The target was the sulfur carrier subunit of molybdopterin synthase from Candidatus Bipolaricaulota: MKISVKLFGEFRAVVGADRLDLDLPEGTTCGEALRILAEREPVLGPLLFKEGRLREHLHVFVNGRNVAHLRGEATRLASGDAMTFFPPISGG

The starting binder was a nanobody, numbered sequentially along its chain: QVQLQESGGGLVQAGSSLRLACAATGSTAHIFNMGWYRQAPGKQRGMVAIITRGGREVYADSVKGRFTISRDNAKNTVYLQMNSLKPEDTATYYCHALEVRITGGIQTRTHYWGQGTQVTVSS

Backbone model:
Amino acid sequence: MKISVKLFGEFRAVVGADRLDLDLPEGTTCGEALRILAEREPVLGPLLFKEGRLREHLHVFVNGRNVAHLRGEATRLASGDAMTFFPPISGG
Amino acid sequence: QVQLQESGGGLVQAGSSLRLACAATGSTAHIFNMGWYRQAPGKQRGMVAIITRGGREVYADSVKGRFTISRDNAKNTVYLQMNSLKPEDTATYYCHALEVRITGGIQTRTHYWGQGTQVTVSS
């Protein structure tokens, strides 16, 4: 299945692209897709993960819906889905 | 084509420092970021540090505070200053460059790898 990943802010700046396309196994979850993305674009690894875990304040969206309101990292993806994530809001 | 040449590896005692260098030559105008990866025997290759054309730096947690990446944009050369080396830093260190081209709205991403330089840290 194929999904698109939209990149903003710091993620866009370090990747050098507005969007990446991923070809994923059927039944891939949001969390698995983020790990595959970090393998493909290693610069994203430290930005998405700390100590093997998704960073706590990262906001992840699938088709405009925050996955915190779905199944979190276990949210299943479908062909044609659009995923994006925003850096945490920093207090400075 | 881009060619990457690493230098500066070696055998050192724990607590020592080394500086790696990687020169990019060839068609380098579209290199977006460069960096260092390492692979120990029996392990997967892992990111160490990356620097973008704009100077943004990204580090693996295991090296943050000990390693510093820098870039000479005029020479398309990146450096990795490795301080306070530990036996667990022992690995083959590979230079990497990402080329990004946009032609007719189509983005092409090409990953280039060096041949690797050995860093061995004895206790």
């Amino acid at each position: 299945m194929k999904i698109s990943v939209k990149l903003f802010g710091e993620f866009r700046a370090v990747v050098g692209a507005d969007r990446l396309d991923l070809d994923l196994p059927e039944g891939t979850t949001c969390g698995e897709a983020l790990r595959i993305l970090a393998e493909r674009e290693p610069v994203l690894g430290p930005l998405l993960f700390k100590e093997g875990r998704l960073r706590e304040h990262l906001h992840v969206f699938v088709n405009g819906r925050n996955v915190a309101h779905l199944r979190g990292e276990a949210t299943r993806l479908a062909s044609g889905d659009a995923m994006t994530f925003f850096p945490p809001i920093s207090g400075g | 084509q881009v060619q990457l040449q690493e230098s500066g590896g070696g055998l050192v005692q724990a607590g020592s420092s080394l500086r790696l260098a990687c020169a990019a030559t060839g068609s380098t105008a579209h290199i977006f970021n460069m960096g260092w990866y390492r692979q120990a025997p029996g392990k997967q290759r892992g990111m160490v540090a990356i620097i973008t054309r704009g100077g943004r730096e990204v580090y693996a947690d295991s090296v943050k505070g000990r390693f510093t990446i820098s870039r000479d944009n005029a020479k398309n050369t990146v450096y990795l200053q490795m301080n306070s080396l530990k036996p667990e830093d022992t690995a083959t260190y590979y230079c990497h460059a990402l080329e990004v081209r946009i032609t007719g709205g189509i983005q092409t991403r090409t990953h280039y790898w060096g041949q690797g330089t050995q860093v061995t840290v004895s206790s």

The site joined two largely nonpolar helical stretches of the target, E10 to V15 and P42 to L47, with nearby loop residues including G16, A17 and E41. All structures and binding effects here were computed and would need testing by experiment.

The first variant changed A to D at position 29 and N to R at 33, in CDR1, and Q to L at 107, in CDR3. It came out ahead in the prediction and became the current lead. R33 kept the hydrogen bond to the backbone of target V14 and also reached target V43, bridging the helices. L107 settled against target A17, while D29 made no lasting contact. No single change could be credited.

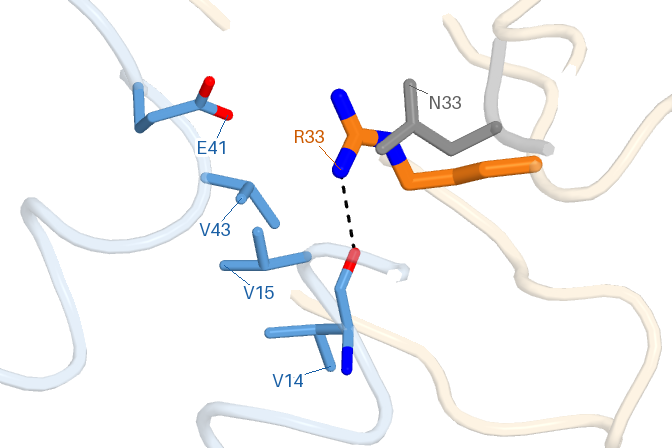
N to R at 33 near target V14 and V43, with the old side chain gray, the new one orange and target residues blue. Here and below, any dashes link polar atoms that lie close in one sampled model; the text follows the consensus of the predictions, so the two can differ.

Changing F to Y at position 32, T to Y at 52 and L to N at 107 was computed to be strongly unfavorable. No reliable binding arrangement emerged. Binder F32 had lain against target A13, V14 and G16, and T52, in CDR2, against target V14, where a ring may have been too bulky.

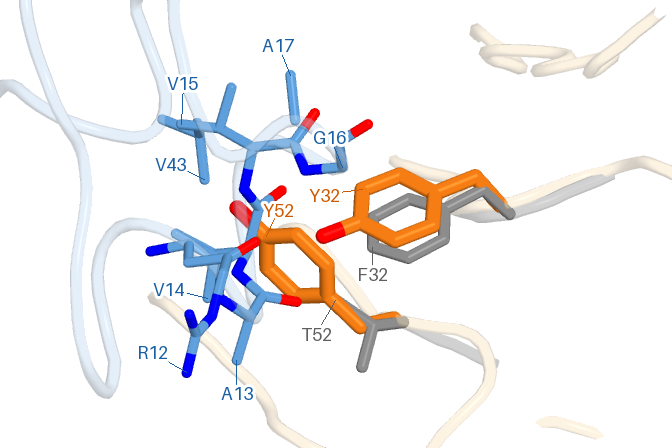
F to Y at 32 and T to Y at 52, overlaid on the earlier pose, near target A13 to G16.

A variant with R to M at position 33, V to Y at 58 and Y to F at 59 was expected to be a much weaker binder. Its placement was uncertain. Binder Y59 had only grazed target P46, so losing the bridging arginine or enlarging V58, which touched target V14, V43 and P46, seemed likelier causes.

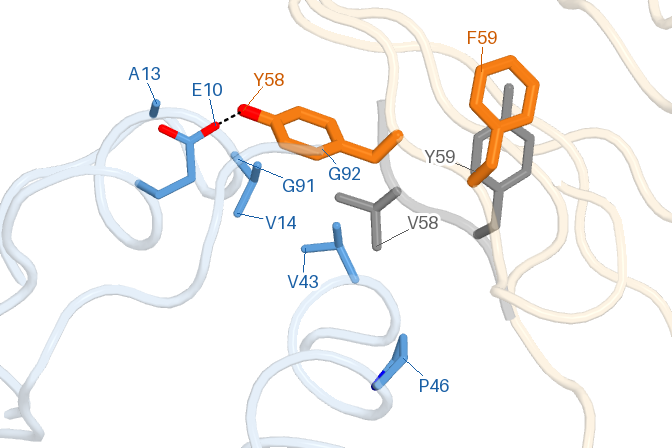
V to Y at 58 and Y to F at 59 near target V14, V43 and P46.

R to K at position 109, in CDR3, was predicted to destabilize the complex greatly. The binder no longer docked convincingly. Arginine had formed a salt bridge with target E41 and a hydrogen bond to the backbone of target V15. Lysine preserved the charge, which suggested that the reach and multiple donors of the guanidinium group mattered.

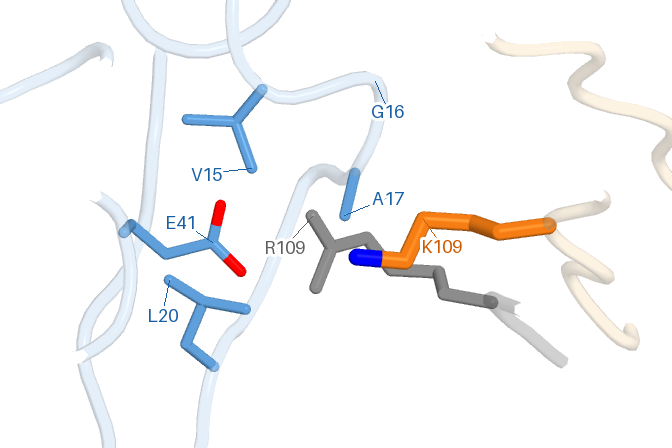
R to K at 109 near target V15 and E41.

R to I at position 56, in CDR2, was expected to enhance affinity, and this variant became the current lead. Arginine had rested on target E10, A13 and V14, whereas isoleucine touched only V14. A compact hydrocarbon may have covered that valine at less cost than a flexible, charged chain.

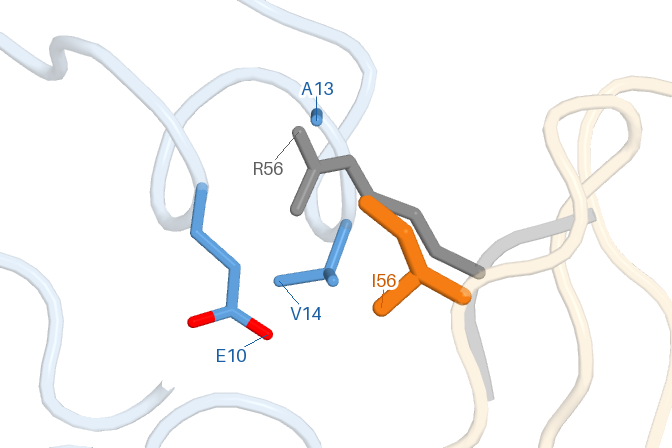
R to I at 56 near target E10, A13 and V14.

F to L at position 32, I to Y at 50 and I to P at 56 together came out far behind in the prediction. No dependable complex was modelled. Tyrosine may have crowded target V43, which binder I50 had covered, and proline may have distorted CDR2.

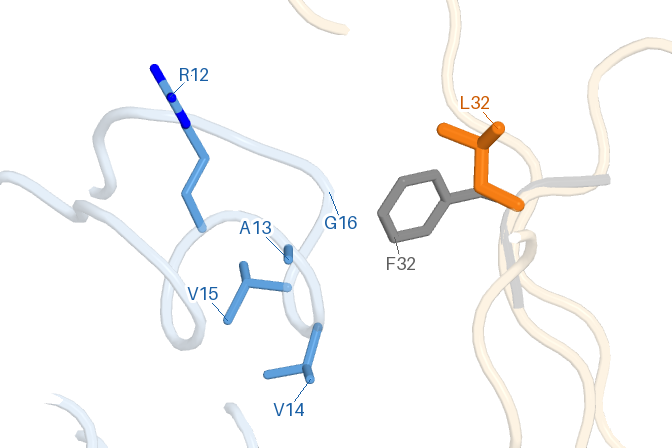
F to L at 32, overlaid on the earlier pose, near target A13, V14 and G16.

Combining F to W at position 32, I to Q at 50 and I to L at 56 was expected to reduce affinity sharply. The binder sat differently: W32 moved to target P42 and V43, Q50 hydrogen-bonded to the backbone of target G16, and L56 met target L20. These contacts evidently did not make up for the original fit.

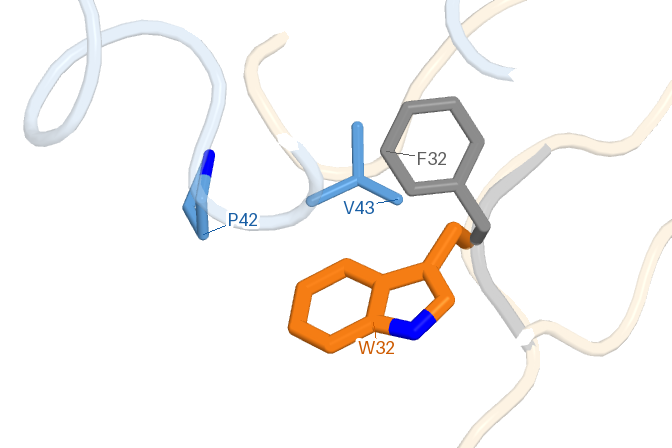
F to W at 32, with the old binder overlaid on the new pose, near target P42 and V43.

L to K at position 98, in CDR3, was computed to be highly unfavorable. Leucine had merely brushed target V15, and lysine also approached target E41 without forming a salt bridge. Among several shifts, binder R109 lost its hydrogen bond to target V15 and binder Y37 left target P42, suggesting that position 98 supported its neighbors.

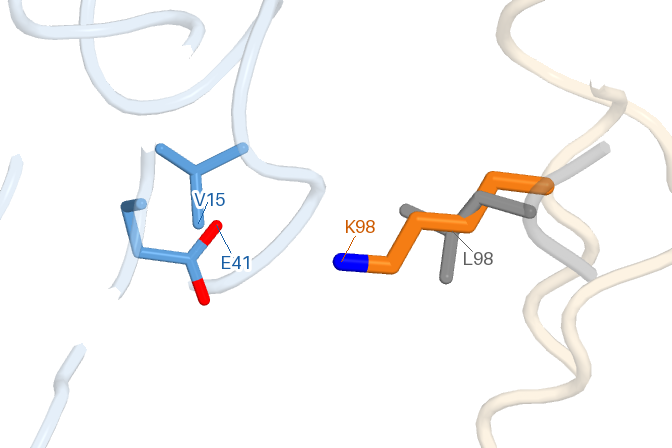
L to K at 98 near target V15 and E41.

R to E at position 33, Y to T at 59 and R to A at 109 gave what was expected to be a far weaker binder. It found no trustworthy position. Both arginines that had bonded to the target backbone were gone, and alanine could not pair with target E41.

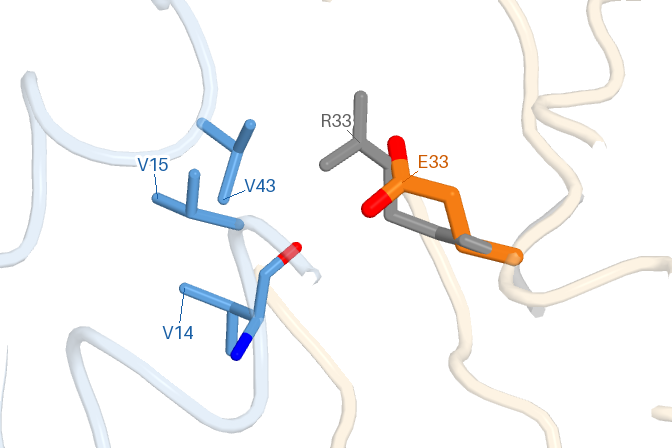
R to E at 33, overlaid on the earlier pose, near target V14, V15 and V43.

The changes T to Y at position 52, V to L at 58 and L to S at 107 were predicted to destabilize the complex severely. Docking was inconclusive. Two small, branched side chains, against target V14 and P46 respectively, had been enlarged, perhaps beyond the available room.

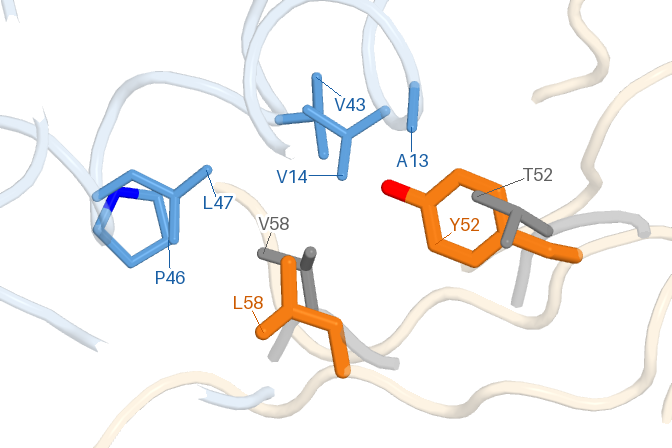
T to Y at 52 and V to L at 58 near target V14, V43 and P46.

With F to W at position 32, L to M at 107 and R to L at 109, the binder came out far behind in the prediction. Its orientation was unresolved. Leucine's side chain could supply neither polar interaction with target V15 and E41, although the other changes may have contributed.

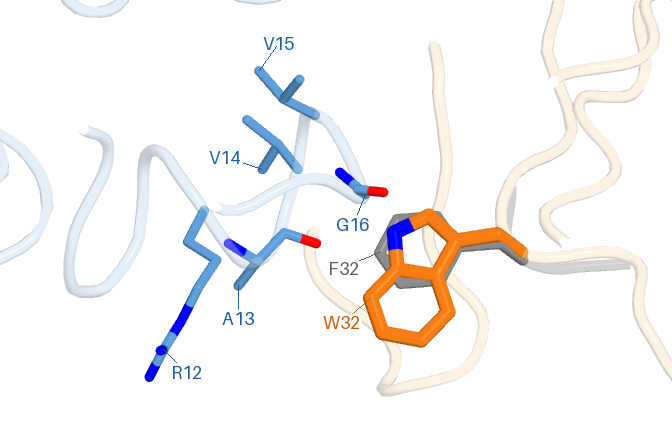
F to W at 32, overlaid on the earlier pose, near target A13 to G16.

L to F at position 98 was expected to reduce affinity greatly. No credible complex resulted, which leucine's faint contact with target V15 did not explain. Since lysine had also fared badly, leucine's particular shape probably mattered.

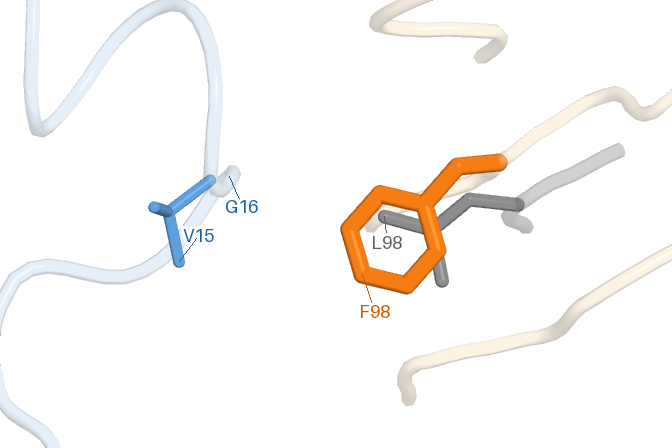
L to F at 98 near target V15 and G16.

F to W at position 32, I to K at 56 and V to Y at 58 were jointly computed to be unfavorable. W32 hydrogen-bonded to the backbone of target A13, but K56 had no stable partner, and Y58 left target P46 for E10 and V14. Binder T52 lost target V14, perhaps displaced by that ring.

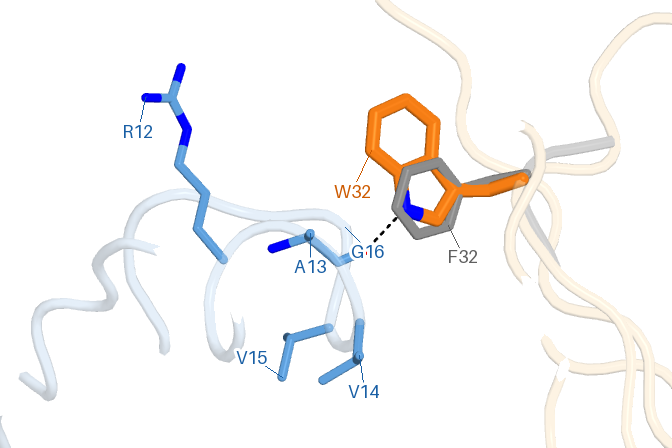
F to W at 32 near target A13 and G16.

A variant carrying T to W at position 52, V to I at 58 and R to H at 109 was expected to be a much weaker binder. The model could not place it reliably. Tryptophan put bulk beside target V14, and histidine, short and mostly neutral, was unlikely to span target V15 and E41.

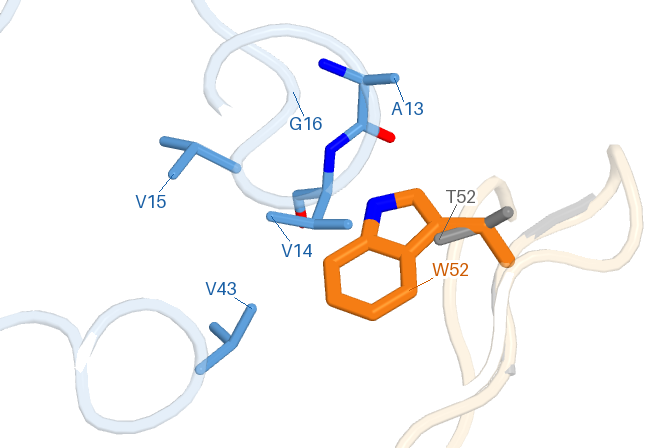
T to W at 52, overlaid on the earlier pose, near target V14 and V43.

Changing F to V at position 32, I to R at 56 and L to R at 107 left predicted affinity about the same, and the current lead stayed. V32 lost touch with the target, R56 formed a salt bridge with target E10, and R107 still lay on target A17. Gains and losses may have cancelled, but the ring at 32 appeared dispensable.

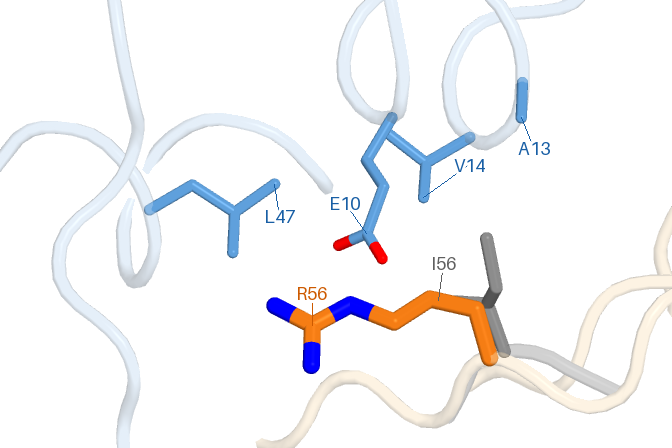
I to R at 56 near target E10 and V14.

F to N at position 32, I to T at 102 and L to S at 107 were predicted to stabilize the complex, making this the current lead. N32 traded nonpolar packing for a hydrogen bond to the backbone of target A13, and binder V58 gained target L47. Neither T102 nor S107 held a target contact. A small amide plausibly suited the end of the helix, where backbone carbonyls often lack partners.

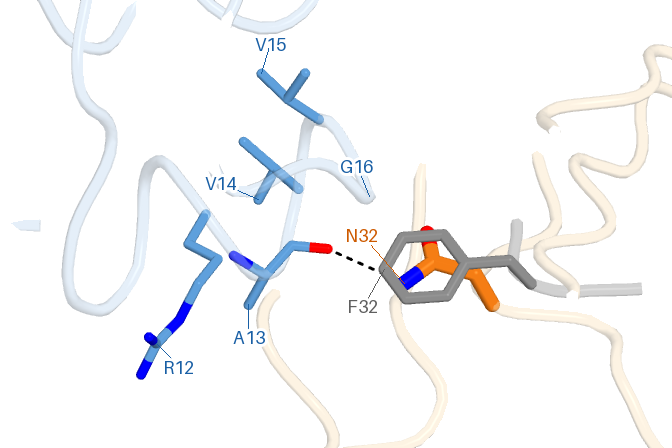
F to N at 32 near target A13, V14 and G16.

Reverting S to L at position 107 came out level in the prediction, so serine stayed. Leucine regained target A17, a contact that apparently added little.

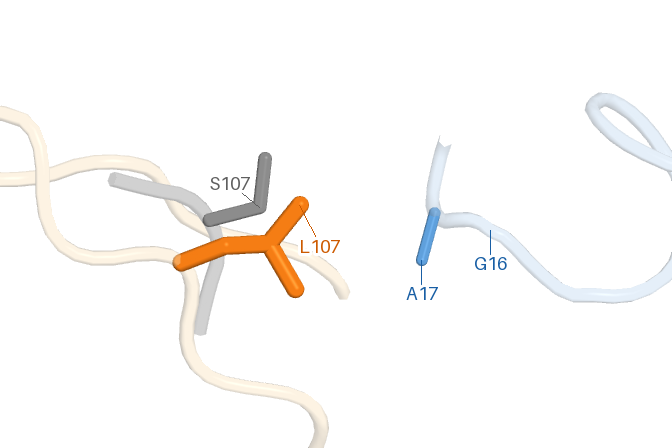
S to L at 107 near target G16 and A17.

I to Y at position 50, T to V at 52 and V to E at 58 were computed to be very unfavorable. No well-defined complex remained. The changes put a large ring by target V43, removed a hydroxyl by target V14, and brought a charge to nonpolar target P46 and L47, where it would probably be costly to bury.

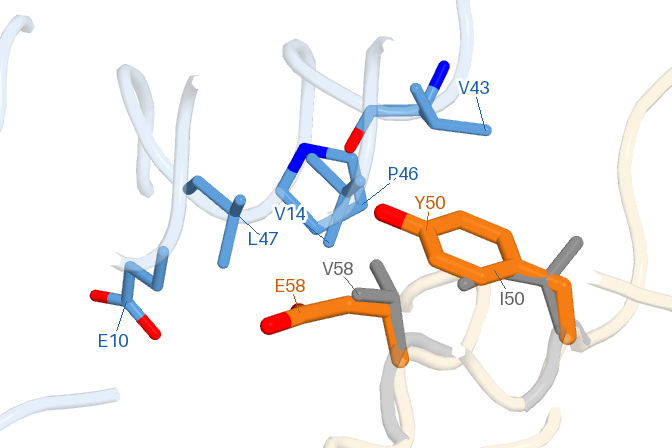
V to E at 58 and I to Y at 50, overlaid on the earlier pose, near target V43, P46 and L47.

Reverting T to I at position 102 was computed to be essentially neutral, and threonine stayed. Neither residue engaged the target. With the reversion at 107 also neutral, N32 was the likeliest source of the gain from those three changes.

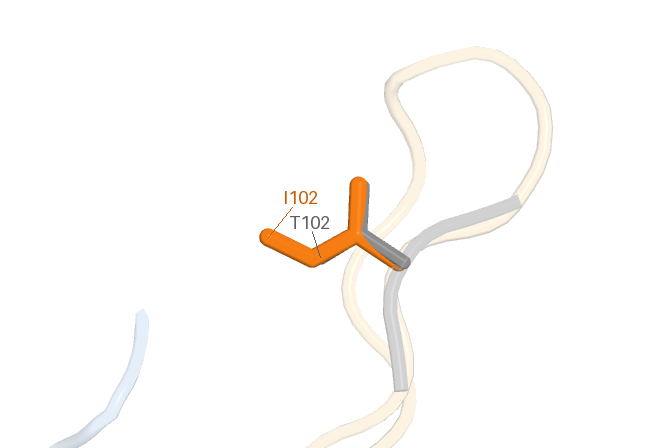
T to I at 102, with no target residue close enough to be drawn.

The best design carried D29, N32, R33, I56, T102 and S107, and came out far ahead of the start in the prediction, with a confidently modelled interface: QVQLQESGGGLVQAGSSLRLACAATGSTDHINRMGWYRQAPGKQRGMVAIITRGGIEVYADSVKGRFTISRDNAKNTVYLQMNSLKPEDTATYYCHALEVRTTGGISTRTHYWGQGTQVTVSS

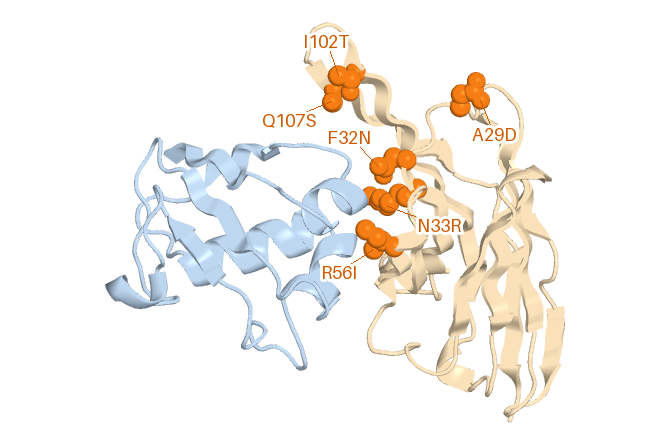
The final complex, with the target pale blue, the binder pale orange and side chains that differ from the start as orange spheres.

The predictions favored a binder that hydrogen-bonded to the backbone of target A13, V14 and V15, through N32, R33 and R109 respectively, with R109 also pairing with target E41. They favored modest, mostly nonpolar side chains around these bonds: M47 and I50 on target V43, T52 on target V14, V58 on target P46 and L47, and I56, which in the final model rested on target E10. Binder positions 102 and 107 were tolerant. The changes to avoid were replacing R109, even with lysine, and putting lysine or phenylalanine in place of L98. Aromatic rings at 50, 52 or 58 also appeared only in disfavored variants, though always alongside other changes.